The target was a protein-tyrosine-phosphatase from Pseudomonadota.

Target sequence: MRTENAGGGTAVQEQDSITTKSGAKAATHTTKVLFVCMGNICRSPTAHGVFRKMVAEAGLEASVHVESAGTHAYHVGEAPDARAQQAAKRRGVDISDLRARQVGQDDYHDFDLILAMDWENLALLQQQCPRGQKHKLHLLMRFAGEHDAATVPDPYYGGSEGFNTVLDYVEDACQGLIEVVRRRATMYAAA

Starting nanobody, numbered sequentially along the chain: EVQLVESGGGLVQPGGSLTLSCAASGFTVSNAFQAWYRQAPGKKRELVAGITRTGIIFYMDSVKGRFTISRDNAKNSVYLQMNSLRAEDTAVYYCAAQDKDRGGKEYWGQGTLVTVSS

Folding the sequences together gives this model.
């Protein structure tokens, strides 16, 4: 049964406020971005936190919605790995409010950009992605401008330097990504 | 030492076909993830196709139905069969691999040039 839940990342029942706003000319266009790794406790919550901070700093909160999820359910309900939280906090990024969830079928329809950390994440997403939605799936690092890496490596089994590498790559890629979502926000405002 | 060597590139007319090969050494292809990337002049490198350790295959939308990735474990090689080639497929094609047992390090070949032109 389709759940009474609207889009995948939002389990909210108050929908009437949205309809009252559509009576003006401001049909709000929101670009929805989903960051995905395996467990949603290290890489994707780091990307989530970094990007939502950049969205806020760019003044794009009304135009951009950010979530993260995992390809697997091993850690559903858990906060991000303490090491990831610590590394992010040293960079002024607070991810302590985030909780792991698994990618669901609704996510492929509800999100505009679904950004995988590595090739295995991407392959699993594409395997389950409905026909017609696969154009939404990308590797996050395609948006990077400074680092030549194609993937964000999994830091889980490494030392603390792996978490700094995640932040470096994620910050680089998100800097490119913010311009993508800014252009989309501008395009829809002009329509 | 890990090495990936691409071959099979060349000049082909629109509508033609090519088979690219990637010979791997220093690791076993069945234990690693492999992908094909391409880079057209003045453009960023883009993912074309990939195959997981367990044989799950993915393609970018613009090549699906025209390109086929495959892996031959006996020859320790990965292939990209490219059919119905178009001018926009012109690029240097790179083989890439990632072995999770080696810390997730990315390995890249030197590339092979494919030119689609009449």
């Amino acid at each position: 049964m389709r759940t009474e839940n609207a889009g995948g990342g939002t389990a909210v029942q108050e929908q009437d406020s949205i309809t009252t706003k559509s009576g003006a000319k401001a049909a709000t266009h929101t670009t929805k971005v989903l960051f995905v790794c395996m467990g949603n406790i290290c890489r994707s919550p780091t990307a989530h936190g970094v990007f939502r901070k950049m969205v806020a700093e760019a003044g794009l909160e009304a135009s951009v919605h950010v979530e993260s999820a995992g390809t697997h359910a091993y850690h559903v309900g858990e906060a991000p790995d303490a090491r990831a939280q610590q590394a992010a906090k040293r960079r002024g990024v607070d991810i302590s409010d985030l909780r792991a969830r698994q990618v669901g079928q609704d996510d492929y329809h509800d999100f505009d950009l679904i950004l995988a950390m590595d090739w295995e994440n991407l392959a699993l997403l594409q395997q389950q992605c409905p026909r017609g939605q696969k154009h939404k799936l990308h590797l996050l690092m395609r948006f990077a401008g400074e680092h030549d890496a194609a993937t964000v490596p999994d830091p889980y089994y490494g030392g603390s330097e792996g978490f700094n590498t995640v932040l470096d790559y994620v910050e680089d890629a998100c800097q490119g990504l913010i311009e993508v979502v800014r252009r989309r926000a501008t395009m829809y405002a002009a329509a | 030492e890990v090495q990936l060597v691409e071959s099979g590139g060349g000049l082909v007319q629109p509508g033609g076909s090519l088979t690219l090969s990637c010979a791997a050494s220093g690791f076993t292809v069945s234990n690693a993830f492999q992908a094909w990337y391409r880079q057209a002049p003045g453009k960023k490198r883009e993912l074309v196709a990939g195959i997981t350790r367990t044989g799950i295959i993915f393609y970018m939308d613009s090549v699906k139905g025209r390109f086929t990735i495959s892996r031959d474990n006996a020859k320790n090689s990965v292939y990209l069969q490219m059919n119905s080639l178009r001018a926009e497929d012109t690029a240097v094609y790179y083989c890439a691999a990632q072995d999770k047992d080696r810390g997730g390090k990315e390995y890249w070949g030197q590339g092979t040039l494919v030119t689609v032109s009449s």

All structures and binding outcomes here were computed, and none was measured experimentally.

## Candidate 1

Together, I56L, A97T and K100F neither raised nor lowered predicted affinity relative to the starting design. Binder Leu56 kept the contacts with target Ala123 and Gln127 and added Leu124, while position 97 stayed peripheral. Binder Phe100 lay against target Glu120, replacing a salt bridge. Gains and losses may have cancelled, and nothing was kept.

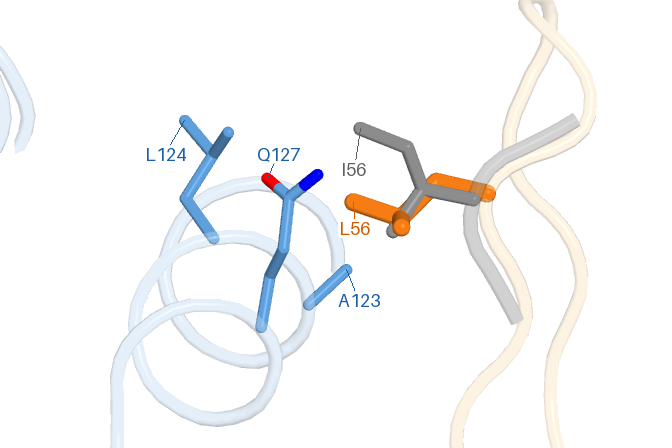
I56L beside target Ala123, Leu124 and Gln127, with the old side chain gray, the new one orange and target residues blue. Here and below, any dashes link polar atoms that lie close in one sampled model; only those that persist from model to model count as bonds in the text.

## Candidate 2

The combination of F33A, I56L and F58I improved predicted binding. Binder Ala33 still touched target Trp119, Leu56 traded target Gln127 for Leu124, and Ile58 traded target Gln126 for Trp119. Binder Tyr37 reached target Ala150, although Lys100 lost its salt bridge to target Glu120. The shift toward nonpolar partners may have helped, but no single replacement could be credited. All three were carried forward as the best design so far.

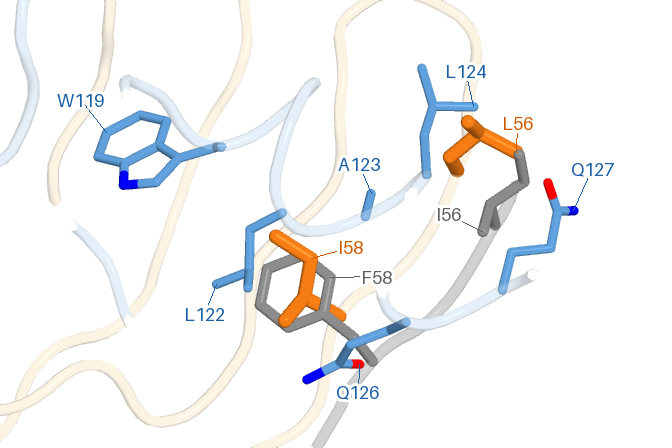
F58I and I56L with target Trp119, Leu122, Ala123, Leu124, Gln126 and Gln127.

## Candidate 3

I judged T52H, I58H and E106I a heavy loss for predicted binding. Previously, binder Thr52 had met target Glu120, Ile58 had covered a nonpolar patch, and Glu106 had hydrogen-bonded to target Ala150 and Thr151. An isoleucine side chain cannot make those bonds, but the candidate could not be placed reliably, so the cause remained uncertain.

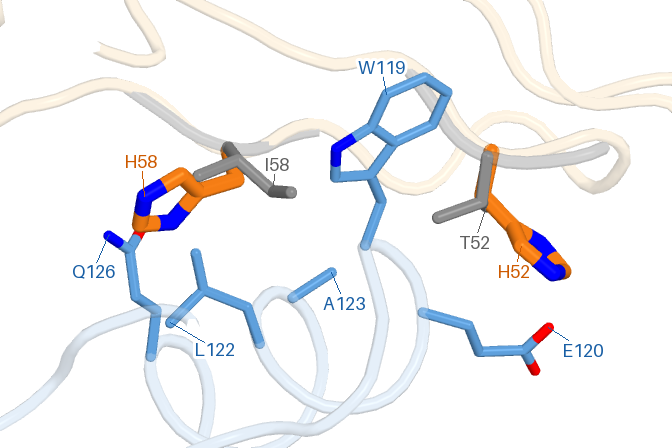
I58H and T52H laid onto the earlier design's pose, near target Trp119, Glu120, Leu122 and Ala123.

## Candidate 4

With I58W, modelled affinity stayed about level with the best design so far. Binder Trp58 kept target Leu122 and Ala123 and hydrogen-bonded to Gln126, and the backbone of binder Arg53 bonded to target Glu120. Binder positions 33 and 58 both lost target Trp119, perhaps offsetting those gains. Ile58 stayed in the binder.

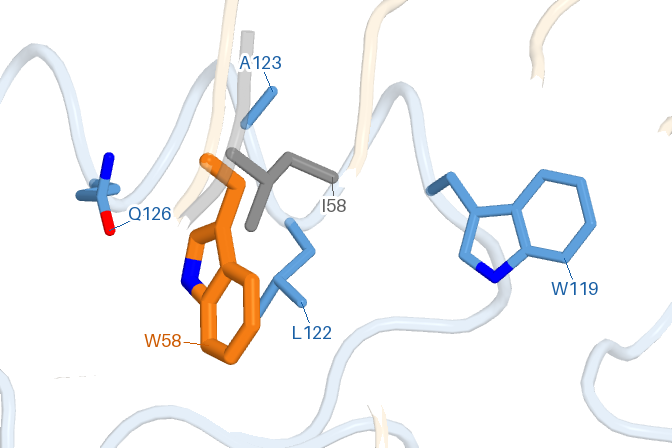
I58W with target Trp119, Leu122, Ala123 and Gln126.

## Candidate 5

Introducing Q34F, A35F and I58Y reduced predicted binding. Binder Phe34 made no lasting contact, Phe35 met target Trp119 as alanine had, and Tyr58 exchanged target Trp119 and Ala123 for Gln126. Binder Ala33 also lost target Trp119, suggesting that the added bulk disturbed the fit around that ring.

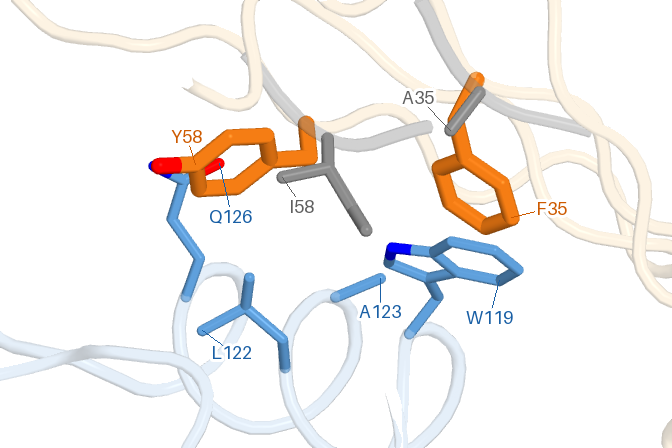
I58Y and A35F with target Trp119, Leu122, Ala123 and Gln126.

## Candidate 6

I counted L56V as a large setback for predicted binding. Binder Leu56 had spanned target Ala123 and Leu124, whereas valine reached only Ala123. The backbone hydrogen bond from binder Tyr59 to target Gln126 also disappeared. Valine was probably too short to hold this part of CDR2 against the target helix.

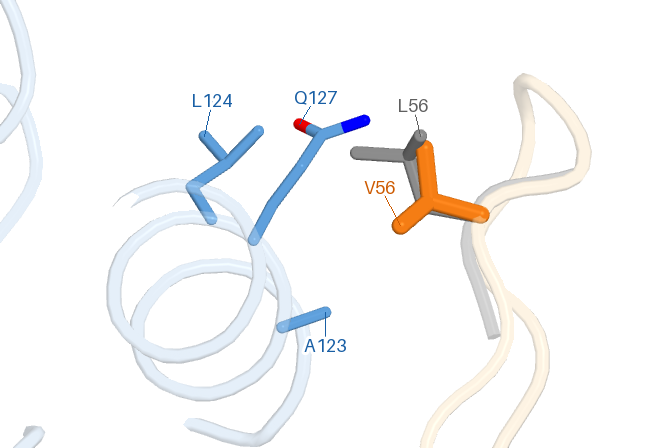
L56V with target Ala123, Leu124 and Gln127.

## Candidate 7

With A35F alone, computed affinity fell far below that of the best design so far. Binder Phe35 touched target Trp119, but binder Ala33, Ile58 and Ala96 all lost it. New hydrogen bonds from binder Thr52 and Thr54 to target Glu120 did not compensate. The phenyl ring seemed to fill space that the tryptophan needed.

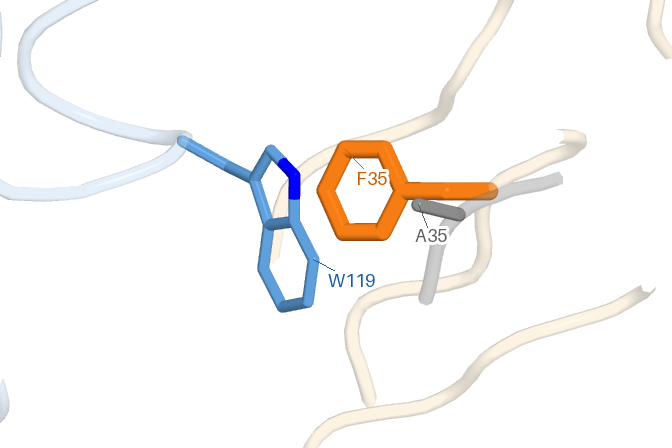
A35F beside target Trp119.

## Candidate 8

The set L56R, Y59F and G103L sharply reduced predicted binding. Binder Arg56 retained target Ala123 and Leu124 and hydrogen-bonded to Gln127. Binder Phe59 lost the backbone bond to target Gln126, and Leu103 only grazed target Tyr157 and Gly158. Losing a backbone bond suggested that the chain had shifted, but the responsible replacement was unclear.

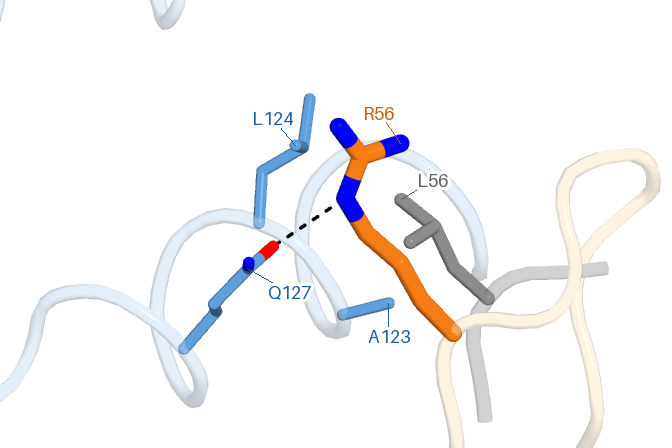
L56R with target Ala123, Leu124 and Gln127.

## Candidate 9

I rated L56Y a major loss for modelled binding. Binder Tyr56 rested on target Gln127 instead of Ala123 and Leu124. Binder Arg45 and Tyr59 lost their hydrogen bonds to target Asp148 and Gln126, respectively, and binder Ala96 left target Trp119. Such distant losses suggested that the large ring had tilted the nanobody.

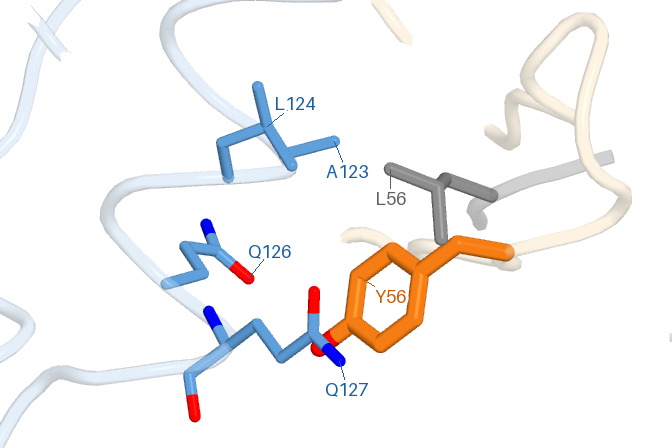
L56Y with target Ala123, Leu124, Gln126 and Gln127.

## Candidate 10

With Q34F alone, predicted affinity dropped steeply. Binder position 34 only brushed target Trp119 before and after, so the effect was probably indirect. Binder Tyr37 lost its hydrogen bond to that tryptophan, Ile58 slipped off it, and Tyr59 lost its bond to target Gln126. Q34F and A35F each fared worse alone than when combined with I58Y, which the contacts did not explain.

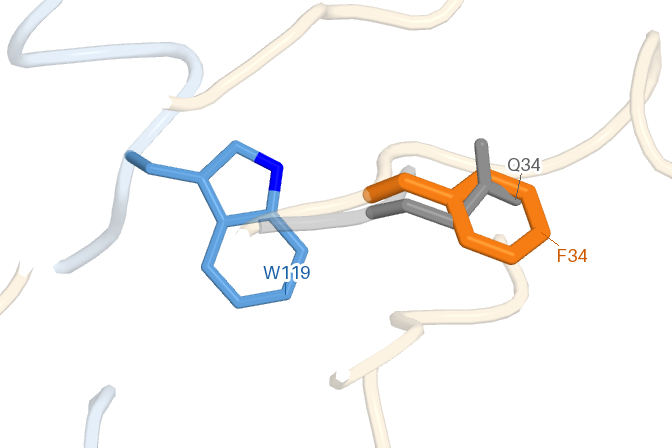
Q34F near target Trp119.

## Candidate 11

L56Q did essentially nothing to predicted binding. Binder Gln56 gave up packing against target Ala123 and Leu124 for a hydrogen bond to Gln127. A polar side chain of roughly leucine's size apparently made a fair exchange. The binder kept Leu56.

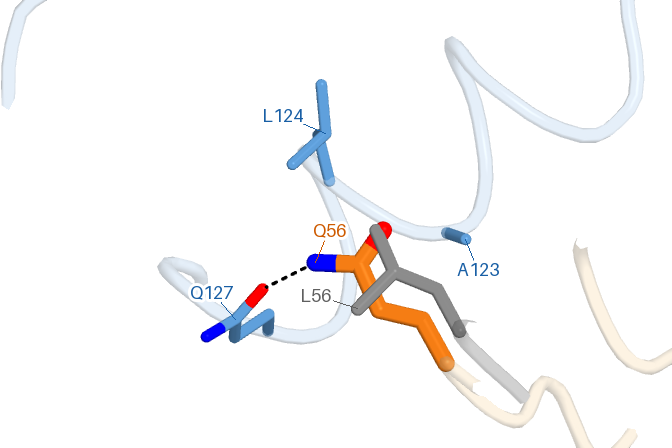
L56Q with target Ala123, Leu124 and Gln127.

## Candidate 12

I judged A33S, A35F and L56K a severe setback for predicted binding. The replaced residues had offered nonpolar surfaces to target Trp119, Ala123 and Leu124, and no dependable arrangement emerged for the new ones. A35F had been damaging alone and may have sufficed here.

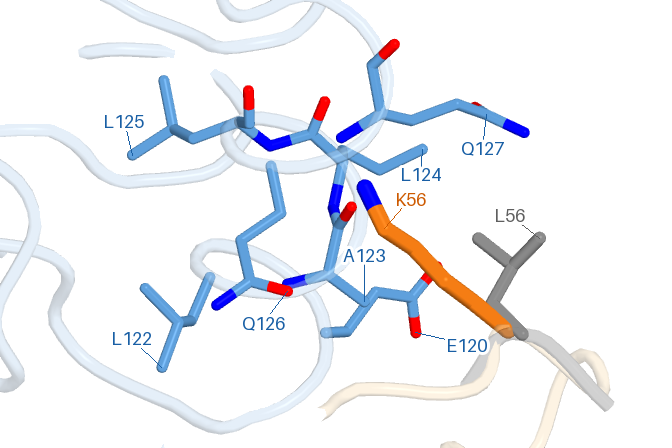
L56K laid onto the earlier design's pose, near target Glu120, Ala123, Leu124 and Gln127.

## Candidate 13

With Q98F, expected affinity was far below that of the best design so far. Binder Gln98 had lain against target Trp119 while hydrogen-bonding to Thr151, whereas phenylalanine simply rested on target Ala150 and Thr151. Binder Tyr37 lost both its packing and its bond with target Trp119, and Lys44 lost its bond to target Arg142. Glutamine probably suited this spot because it could bridge a ring and a polar loop.

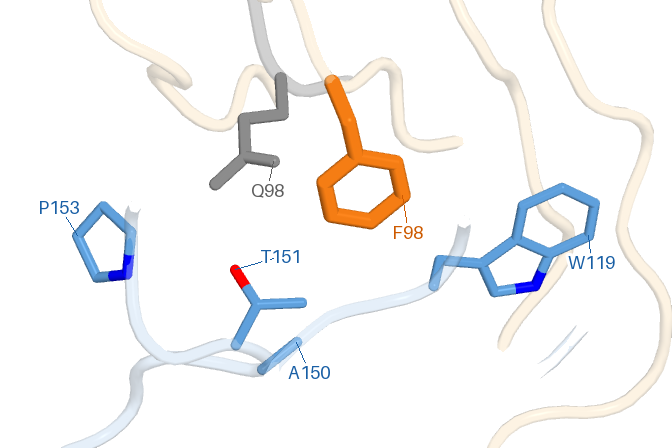
Q98F with target Trp119, Ala150, Thr151 and Pro153.

## Candidate 14

Combining A33R, L56D and E106D greatly reduced predicted binding. The complex was too uncertain for new contacts to be read. Charges had replaced nonpolar groups facing target Trp119, Ala123 and Leu124, and binder Asp106 may have been too short for glutamate's bonds to target Ala150 and Thr151. Any of these could have contributed.

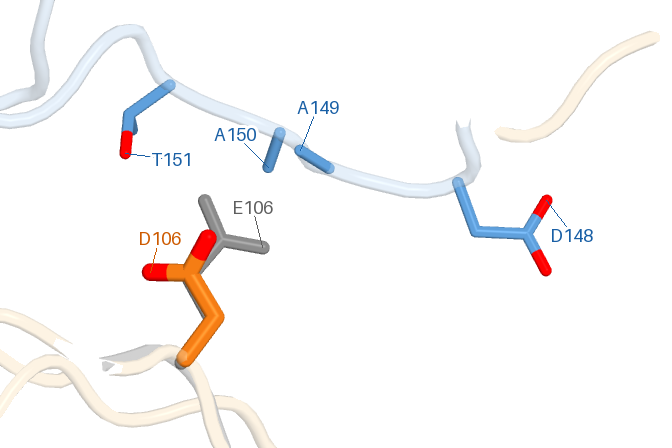
E106D laid onto the earlier design's pose, near target Asp148, Ala149, Ala150 and Thr151.

## Candidate 15

I counted I58F as a win for predicted binding. Binder Phe58 kept target Trp119, Leu122 and Ala123 while adding Gln126, and binder Leu47 gained target Leu139. Phenylalanine seemed to span the whole patch, whereas tryptophan and tyrosine had reached target Gln126 without holding Trp119. This return to the starting residue was carried forward.

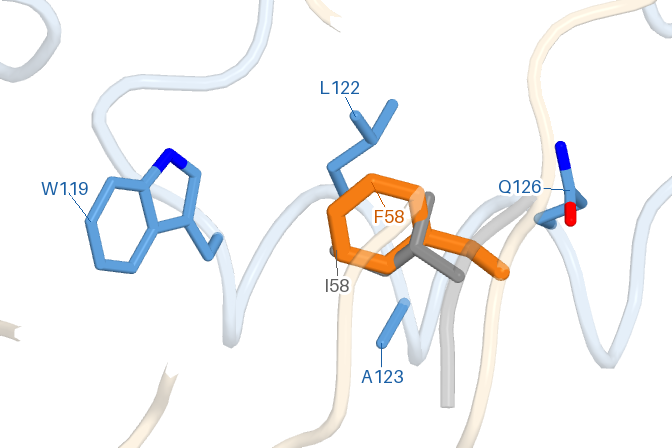
I58F with target Trp119, Leu122, Ala123 and Gln126.

## Candidate 16

With A96F, Q98N and G104L, modelled affinity fell far below that of the best design so far. Binder Phe96 added target Ala150 and Leu104 settled against target Pro153, but the shorter Asn98 scarcely reached target Trp119 or Thr151. Binder Phe58 lost target Trp119, Leu56 lost target Gln127, and Arg45 lost its bond to target Asp148. Crowding and lost reach were both plausible causes, and nothing was kept.

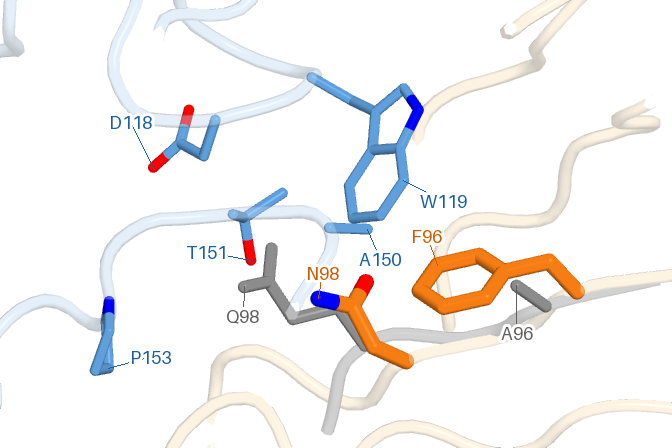
Q98N and A96F with target Asp118, Trp119, Ala150, Thr151 and Pro153.

## The best design

Candidate 15 was the best overall: EVQLVESGGGLVQPGGSLTLSCAASGFTVSNAAQAWYRQAPGKKRELVAGITRTGLIFYMDSVKGRFTISRDNAKNSVYLQMNSLRAEDTAVYYCAAQDKDRGGKEYWGQGTLVTVSS

It differed from the start only by F33A and I56L, yet was predicted to bind far better, with a confidently modelled interface. Neither replacement was tested alone, so the credit belonged to the pair.

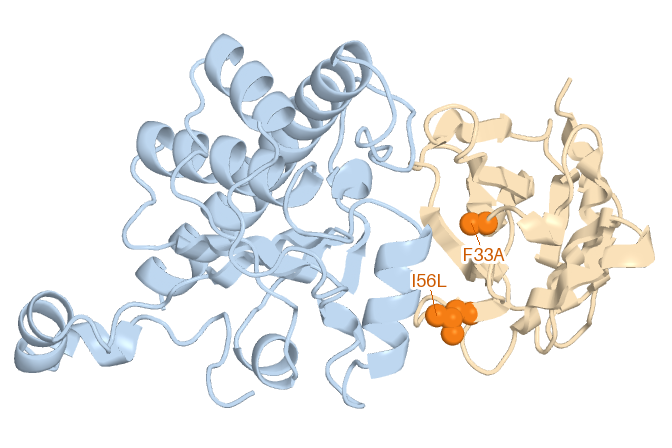
The final complex, with the target pale blue, the binder pale orange and the F33A and I56L side chains as orange spheres.

## What the target wanted

The predictions favored a roomy seat for target Trp119, lined by alanines at binder positions 33, 35 and 96, with binder Tyr37 supplying a hydrogen bond and Gln98 bridging to target Thr151. Along the target helix from Leu122 to Gln127, they favored phenylalanine at binder position 58 and a medium-length side chain at 56, either leucine for packing or glutamine for hydrogen bonding.

Around this core, the best model retained hydrogen bonds from binder Glu106 to target Ala150 and Thr151, from binder Lys44 and Arg45 to the backbone of target Arg142 and Asp148, and from the backbone of binder Tyr59 to target Gln126. None of those binder positions was tested singly.

In the binder, the predictions disfavored phenylalanine at 34, 35 or 98, and valine or tyrosine at 56. Charged residues at 56 and replacements of Glu106 also fared badly, though only tried in combinations. New contacts elsewhere brought no predicted gain when the packing around target Trp119 was given up.